The starting design was an 82-residue minibinder that laid two helices against a SAWADEE domain-containing protein from Pentapetalae.

Target sequence: MEAKSSRDSSWYDVGSFLNHRVTANGEFEARVRFTGFDRSHDEWINVKSSIRERSIPLVESECHLIEVGDLVLCYRKIGDSELYYDAHIVQIERKLHDIQGCKCSFQVLYDHDNDEETVVLSKLCRRSQ

Starting binder: HRRKREDIRAIRNYLKVLLALREFIKRLRRRRRRNRRRNAGRDKEKKEGKGGEDEDEIDEQLRNIEKMIAKLKKELRELEAQ

Predicted structure:
């Protein structure tokens, strides 16, 4: 499982559930311990919108699975922080792969801030089926 | 077609997370039942008090999550039959 933190909108691995509750609106929430973080980073997270099955890192042979309009999880390094954001594919420049691997370029639009970036396949994770 | 597939995927994802959460709550209930059995041997009395009250709360929580799981399974079956 992975969960989206309200602090930075990045997705992190769920280490464990600690508790659960139902909000006044009838929505389920879980108290989450993130993998690699201590209790000071625990959060109440909405189950329906912000907890999901773990995204799957793409390998070279899966390049063709990505299409314009797809929701992906995209690795982004900001300073020393390694973050994973939801983004939609807006354009793909496809190229023949060579001995060094996939040469395709993927233009993504980040959901949380509407920023755009061109990335290589190794920065992308696909949603589970 | 596309909208329908996205709705099905969303329901499947939500259902998967709720099933994982249900298993977590069941583990909490089993642990509390074991702890009460161990402590009950000391007193040789009824298993009443704070531990019983906590287990009633967990049972209510399990009923609520089972109700949502059943609802989502029904919605999923209806969408897949169309």
């Amino acid at each position: 499982m992975e969960a989206k933190s309200s602090r930075d909108s990045s997705w992190y691995d769920v280490g464990s559930f600690l508790n659960h509750r139902v909000t006044a609106n009838g929505e389920f929430e879980a108290r989450v311990r993130f993998t690699g973080f201590d209790r000071s980073h625990d959060e109440w997270i909405n189950v329906k919108s912000s907890i999901r099955e773990r995204s799957i890192p793409l390998v070279e042979s899966e390049c063709h699975l990505i299409e314009v309009g797809d929701l992906v999880l995209c690795y982004r390094k900001i300073g020393d922080s390694e973050l994973y954001y939801d983004a939609h594919i807006v354009q793909i420049e496809r190229k023949l792969h060579d001995i060094q691997g996939c040469k395709c370029s993927f233009q993504v639009l980040y959901d949380h801030d509407n920023d755009e970036e061109t990335v290589v396949l190794s920065k992308l994770c696909r949603r589970s089926q | 077609h596309r909208r329908k597939r996205e709705d099905i995927r969303a329901i499947r994802n939500y259902l998967k997370v709720l099933l994982a959460l249900r298993e977590f709550i069941k583990r909490l209930r089993r642990r509390r039942r074991r702890n009460r059995r161990r402590n009950a041997g000391r007193d040789k009395e009824k298993k009443e008090g704070k531990g019983g009250e906590d287990e009633d709360e967990i049972d209510e929580q399990l009923r609520n999550i089972e109700k949502m799981i059943a609802k989502l399974k029904k919605e999923l079956r209806e969408l897949e039959a169309q």

All structures and binding changes here came from computational prediction, not from the lab. On the binder's first helix, Asn13, Tyr14, Lys16 and Val17 sat mainly against the target loop spanning Val47 to Glu53. Binder Leu18, Phe24 and Ile25, with Gln61, Ile65 and Met68 from the second helix, covered target strands carrying Phe17 to His20 and Phe28. Each candidate was made from the best binder so far, called the parent sequence.

The first candidate was N13D/F24V. Asn13 had packed on target Arg52 and hydrogen-bonded to the Glu53 backbone, while Phe24 had covered target Phe17, Leu18 and Asn19. The pair was best thought of as neutral for predicted binding, and the parent stayed. Asp13 formed a salt bridge with target Arg127 but sat near the like charge of Glu53, and Val24 only grazed target Phe17. Gains and losses may have cancelled.

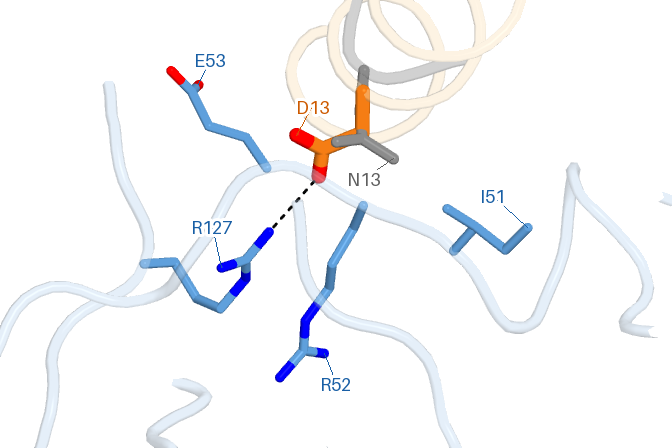
N13D beside target Arg52, Glu53 and Arg127, with the old side chain gray, the new one orange and target residues blue. Here and below, any dashes link polar atoms that lie close in one sampled model; the discussion ignores those that don't recur across predictions.

Next came Y14N/V17W. Tyr14 had rested on target Val47 and Lys48, and Val17 on target Met1, Val47, Ile51 and Arg52. Introducing the pair decreased predicted affinity. The binder shifted pose, bringing Asn14 to target Met1 and Phe17, and Trp17 to target Phe17, Ala30 and Val47. Tryptophan may have been too bulky for valine's niche, though the loss of Tyr14 could also have mattered.

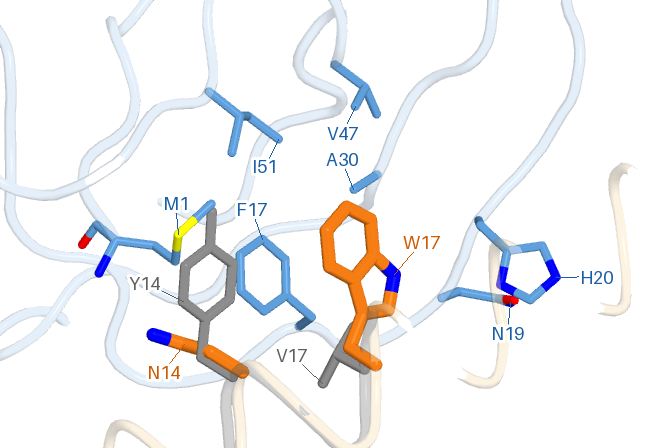
Y14N/V17W near target Met1, Phe17, Ala30 and Val47, with the old binder laid onto the new pose.

L21Y/F24L replaced Leu21, which had only brushed target Phe17, His20, Ala30 and Val47, and Phe24, which lay over target Phe17 to Asn19. Compared with the parent sequence, this binder showed a large predicted loss of affinity. It had no reliable pose, so neither change could be singled out.

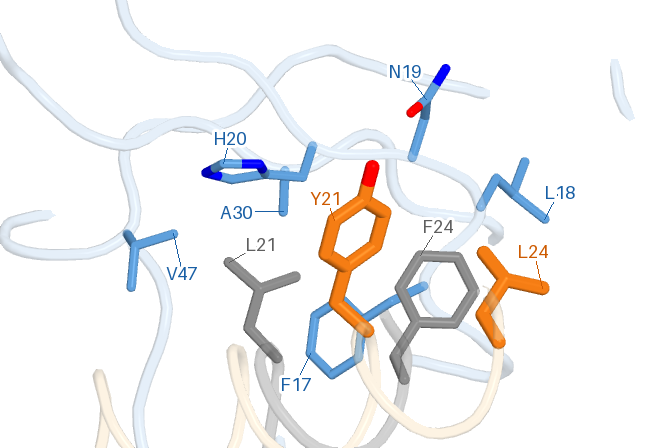
L21Y/F24L with target Phe17 to His20, Ala30 and Val47.

L21M/I65L varied the loosely packed Leu21 again, along with Ile65, which had leaned on target Phe28. This variant's affinity probably sank below the parent's, according to the model. Its placement was uncertain, which left the cause open, although both changes had kept hydrophobic side chains.

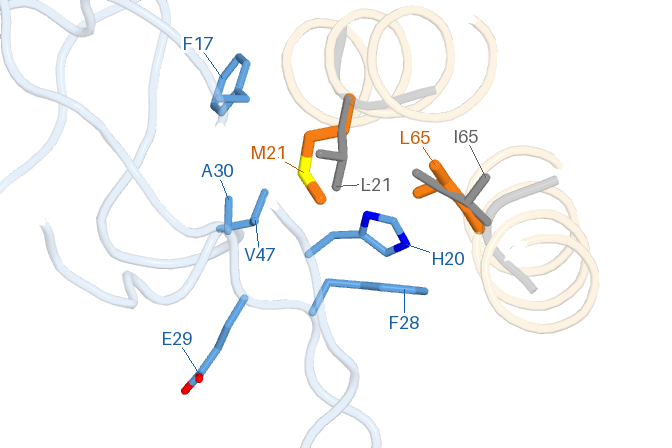
L21M/I65L near target His20, Phe28 and Ala30.

In L18R/I65N, both original residues had packed on target Phe28. The model estimated that the pair diminished binding. Arg18 still reached that ring, but Asn65 made no lasting contact and binder Met68 also let go. Polar side chains probably made a poor cover for this aromatic surface.

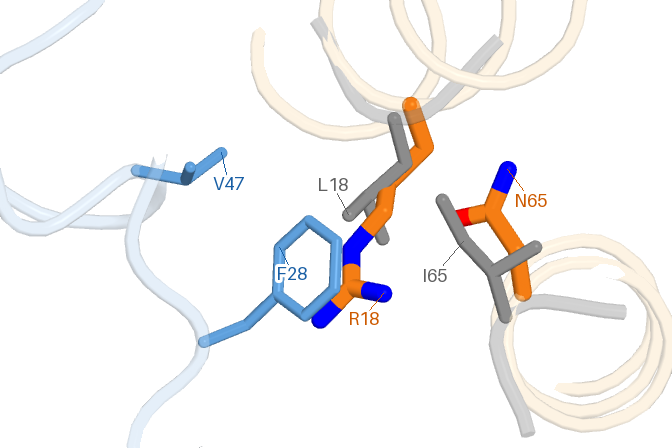
L18R/I65N beside target Phe28 and Val47.

L21F/I65L altered Leu21, at the edge of contact with target Phe17, His20, Ala30 and Val47, and Ile65 on target Phe28. Predicted recognition of the target was poorer than in the parent sequence, and no dependable pose emerged. Both candidates carrying I65L had now lost ground, hinting that isoleucine's branching mattered.

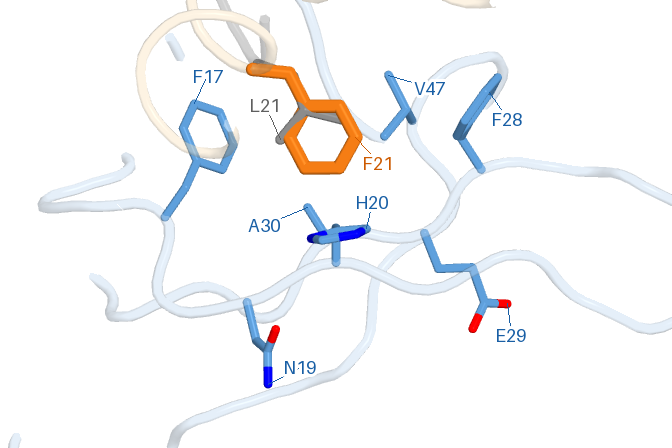
L21F among target Phe17, His20, Phe28, Ala30 and Val47.

Y14F/Q61L removed the hydroxyl from Tyr14, which sat on target Val47 and Lys48, and replaced Gln61, a hydrogen-bond partner of target His20. It amounted to a large downgrade in predicted binding. The model could not place the binder with confidence. Leucine's inability to hydrogen-bond to the histidine was one plausible cause.

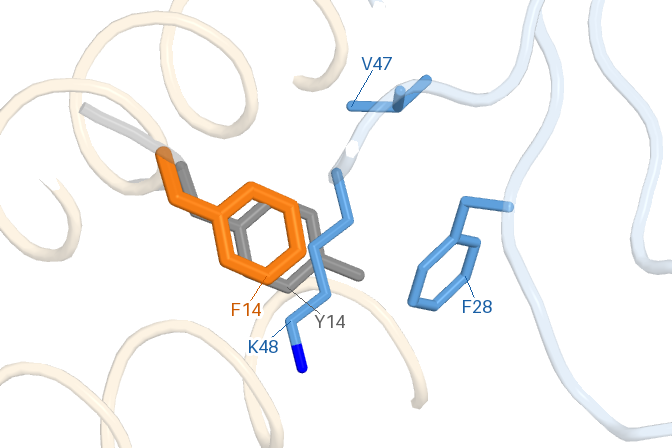
Y14F beside target Val47 and Lys48.

N64K/M68V concerned the second helix, where Asn64 had skimmed target Phe28 and Met68 had packed on it. Introducing these changes increased predicted affinity, and the candidate became the parent sequence. Val68 kept the packing and Lys64 remained marginal, while binder Lys16 lost its hydrogen bond to the target Gln129 backbone. The contacts did not explain the gain.

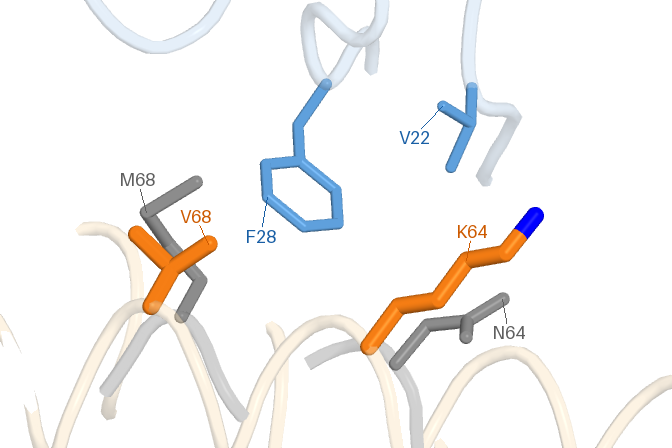
N64K/M68V near target Val22 and Phe28.

N13Y/V17Y replaced Asn13, which met target Arg52 and Glu53, and Val17, tucked against target Met1, Val47, Ile51 and Arg52. Relative to the new parent, predicted affinity fell sharply, and the pose was unresolved. As with Trp17, a large ring may have crowded the target loop.

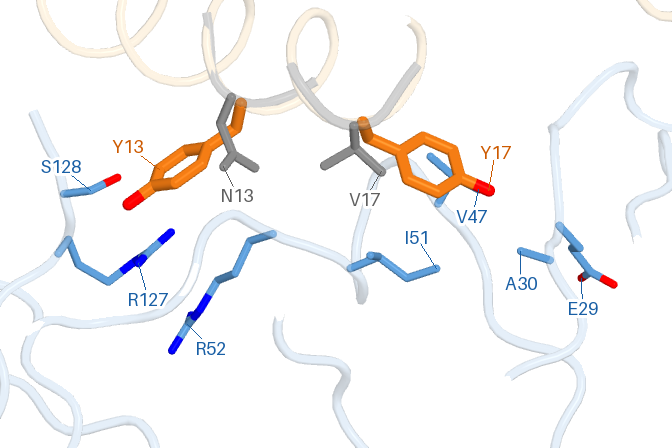
N13Y/V17Y laid onto the earlier design's pose, near target Val47, Ile51, Arg52 and Arg127.

F24Y/K64E changed Phe24, on target Phe17 to Asn19, and Lys64, at the fringe of target Phe28. Modelled affinity probably sank far below the parent's. Yet Tyr24 kept the packing and added hydrogen bonds to the target Leu18 and Asn19 backbone, while Glu64 grazed target Val22 and Phe28. The contacts gave no clear reason, though stripping water from the hydroxyl or reversing the charge could have been costly.

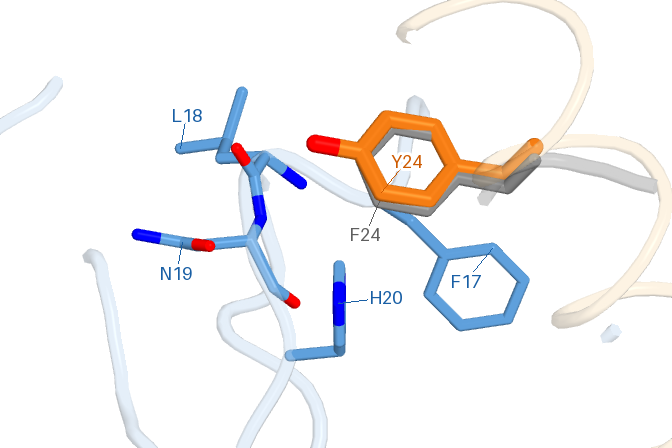
F24Y against target Phe17, Leu18, Asn19 and His20.

In Y14L/K16Q, Tyr14 had covered target Val47 and Lys48, and Lys16 had formed a salt bridge with target Glu53. The model estimated that binding was greatly diminished. Leu14 held only Lys48, Gln16 touched Glu53 without a charge to pair with it, and binder Gln61 lost its hydrogen bond to target His20. The grip on the loop had probably loosened.

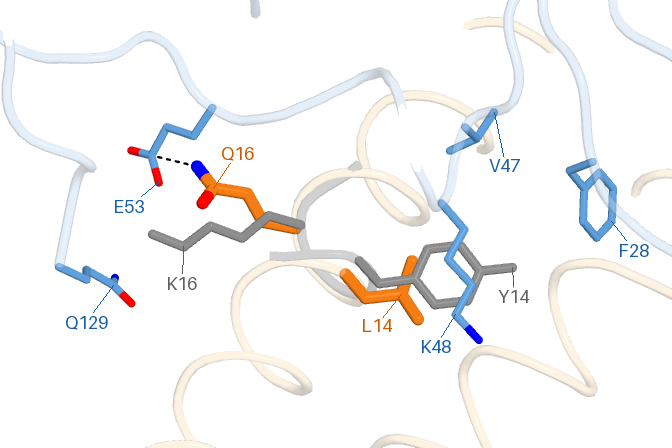
Y14L/K16Q with target Val47, Lys48, Glu53 and Gln129.

F24V/I65V shortened Phe24, over target Phe17 to Asn19, and Ile65, on target Phe28. Predicted recognition was much poorer than in the parent sequence. Val24 retained only target Phe17, and Val65 still met target Phe28. Since F24V had been tolerated alongside N13D, the loss may have come from I65V or from thinning both contacts together.

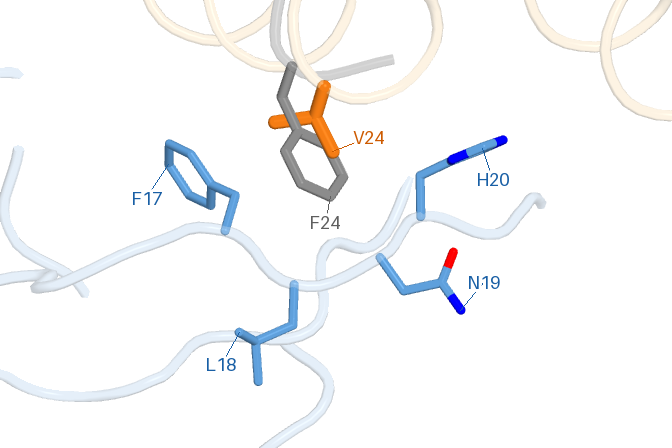
F24V beside target Phe17 to His20.

L21F/L28F enlarged a pair of lightly engaged leucines: Leu21, near target Phe17, His20, Phe28, Ala30 and Val47, and Leu28, near target His20. This was an upgrade to predicted binding and became the parent sequence. Phe21 packed against all those neighbors, binder Phe28 settled on target Asn19 and His20, and binder Lys16 regained its bond to target Gln129. The rings probably filled space the leucines had left open, which suggested that I65L had been the earlier liability in L21F/I65L.

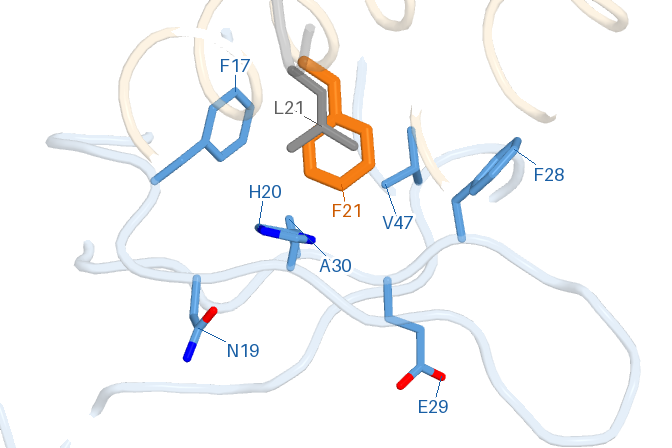
L21F with target Phe17, His20, Phe28, Ala30 and Val47.

F21Y/I58L changed Phe21, seated among those same target residues, and Ile58, which just reached target His20. Introducing the pair greatly decreased predicted affinity. Tyr21 hydrogen-bonded to the target Glu29 backbone but lost target Phe17, and Leu58 packed on target His20. Binder Tyr14, Phe24 and Phe28 also shed contacts. The hydroxyl may have displaced the ring in a largely nonpolar pocket, consistent with the result for L21Y/F24L.

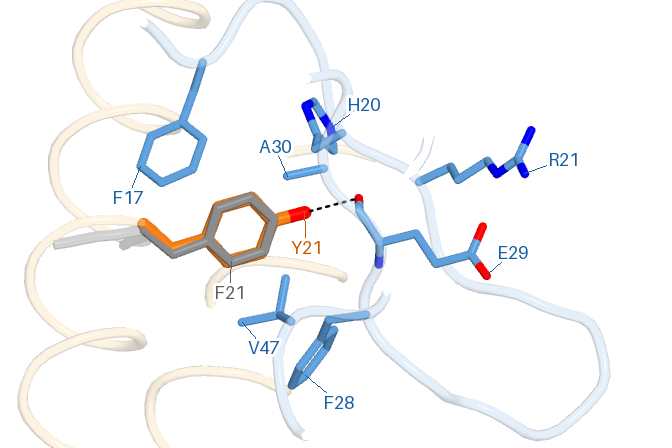
F21Y among target Phe17, His20, Phe28, Glu29 and Val47.

K16I/F24L replaced Lys16, which bonded to target Glu53 and Gln129, and Phe24, which spanned target Phe17 to His20. Against the parent sequence, the binder showed a large loss of predicted affinity and no trustworthy pose. Giving up a salt bridge and an aromatic ring together was probably too costly.

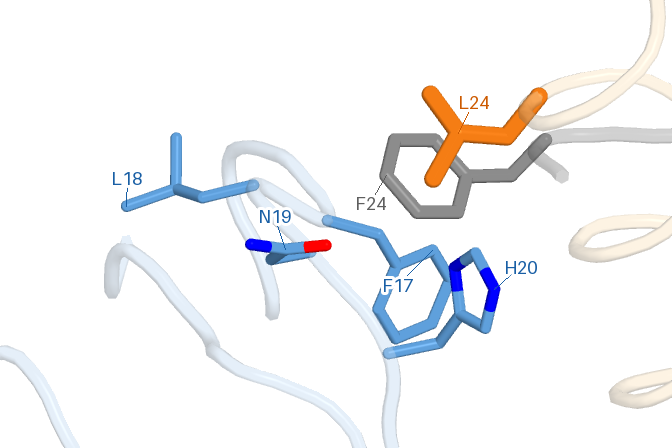
F24L near target Phe17, Leu18, Asn19 and His20.

In I25V/Q61D, Ile25 had packed on target His20, while Gln61 had hydrogen-bonded to it and touched target Val22. Modelled affinity probably rose above the parent's, and this candidate took its place. Val25 stayed on the histidine, Asp61 kept the hydrogen bond and added packing there, and binder Phe21 reached target Glu29. A short carboxylate may have suited the histidine better, though the changes were not tested separately.

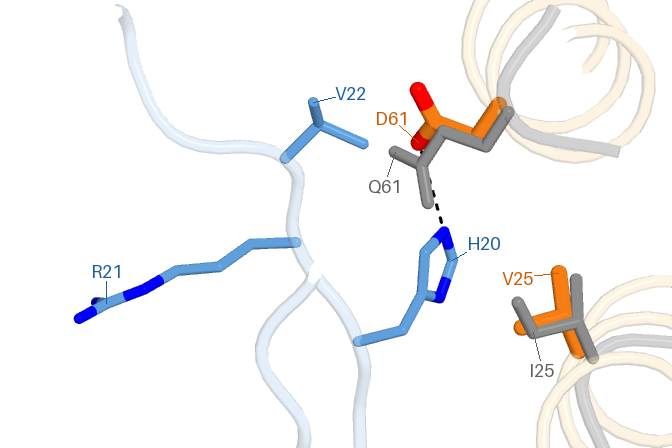
I25V/Q61D around target His20 and Val22.

N13D/F28L changed Asn13, against target Arg52 and Glu53, and binder Phe28, on target Asn19 and His20. The model estimated essentially no change in binding, so the parent stayed. Asp13 traded its old contacts for a salt bridge with target Arg127, and Leu28 made only glancing contact. Unless these effects offset each other, Phe21 had probably supplied most of the gain from L21F/L28F.

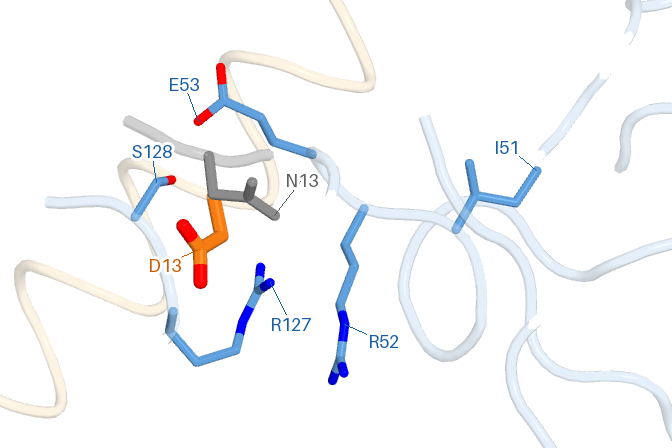
N13D near target Arg52, Glu53 and Arg127.

The best design carried L21F/I25V/L28F/Q61D/N64K/M68V. It was predicted to bind far better than the start, with a confidently modelled interface.

Final binder: HRRKREDIRAIRNYLKVLLAFREFVKRFRRRRRRNRRRNAGRDKEKKEGKGGEDEDEIDEDLRKIEKVIAKLKKELRELEAQ

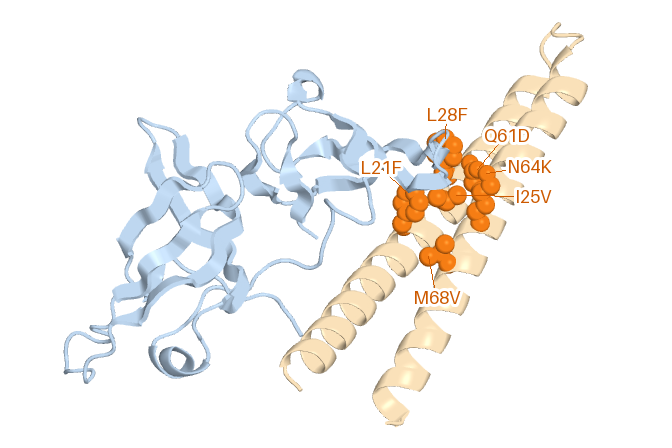
The final complex, with the target pale blue, the binder pale orange and side chains that differ from the start as orange spheres.

Overall, the predictions favored phenylalanine at binder position 21, in the pocket between target His20, Phe28, Ala30 and Val47. They favored hydrophobic cover for target Phe28 from binder Leu18, Ile65 and Val68, with Lys64 alongside. Target His20 was best served by a hydrogen-bonding side chain such as binder Asp61, flanked by Val25 and Ile58, while binder Phe24 covered the adjoining strand. Against the target loop, the preferred binder residues were Tyr14, a compact Val17 and a positive Lys16 for target Glu53. Binder positions 13 and 28 appeared more forgiving, accepting Asn or Asp and Phe or Leu respectively.

Because changes came in pairs, the cautions were inferences. The predictions argued against large rings at binder position 17, tyrosine at 21 or 24, loss of the charge at 16, a nonpolar residue at 61, and the replacements tried for Tyr14 and Ile65. An added hydrogen bond alone was no guarantee of better predicted binding.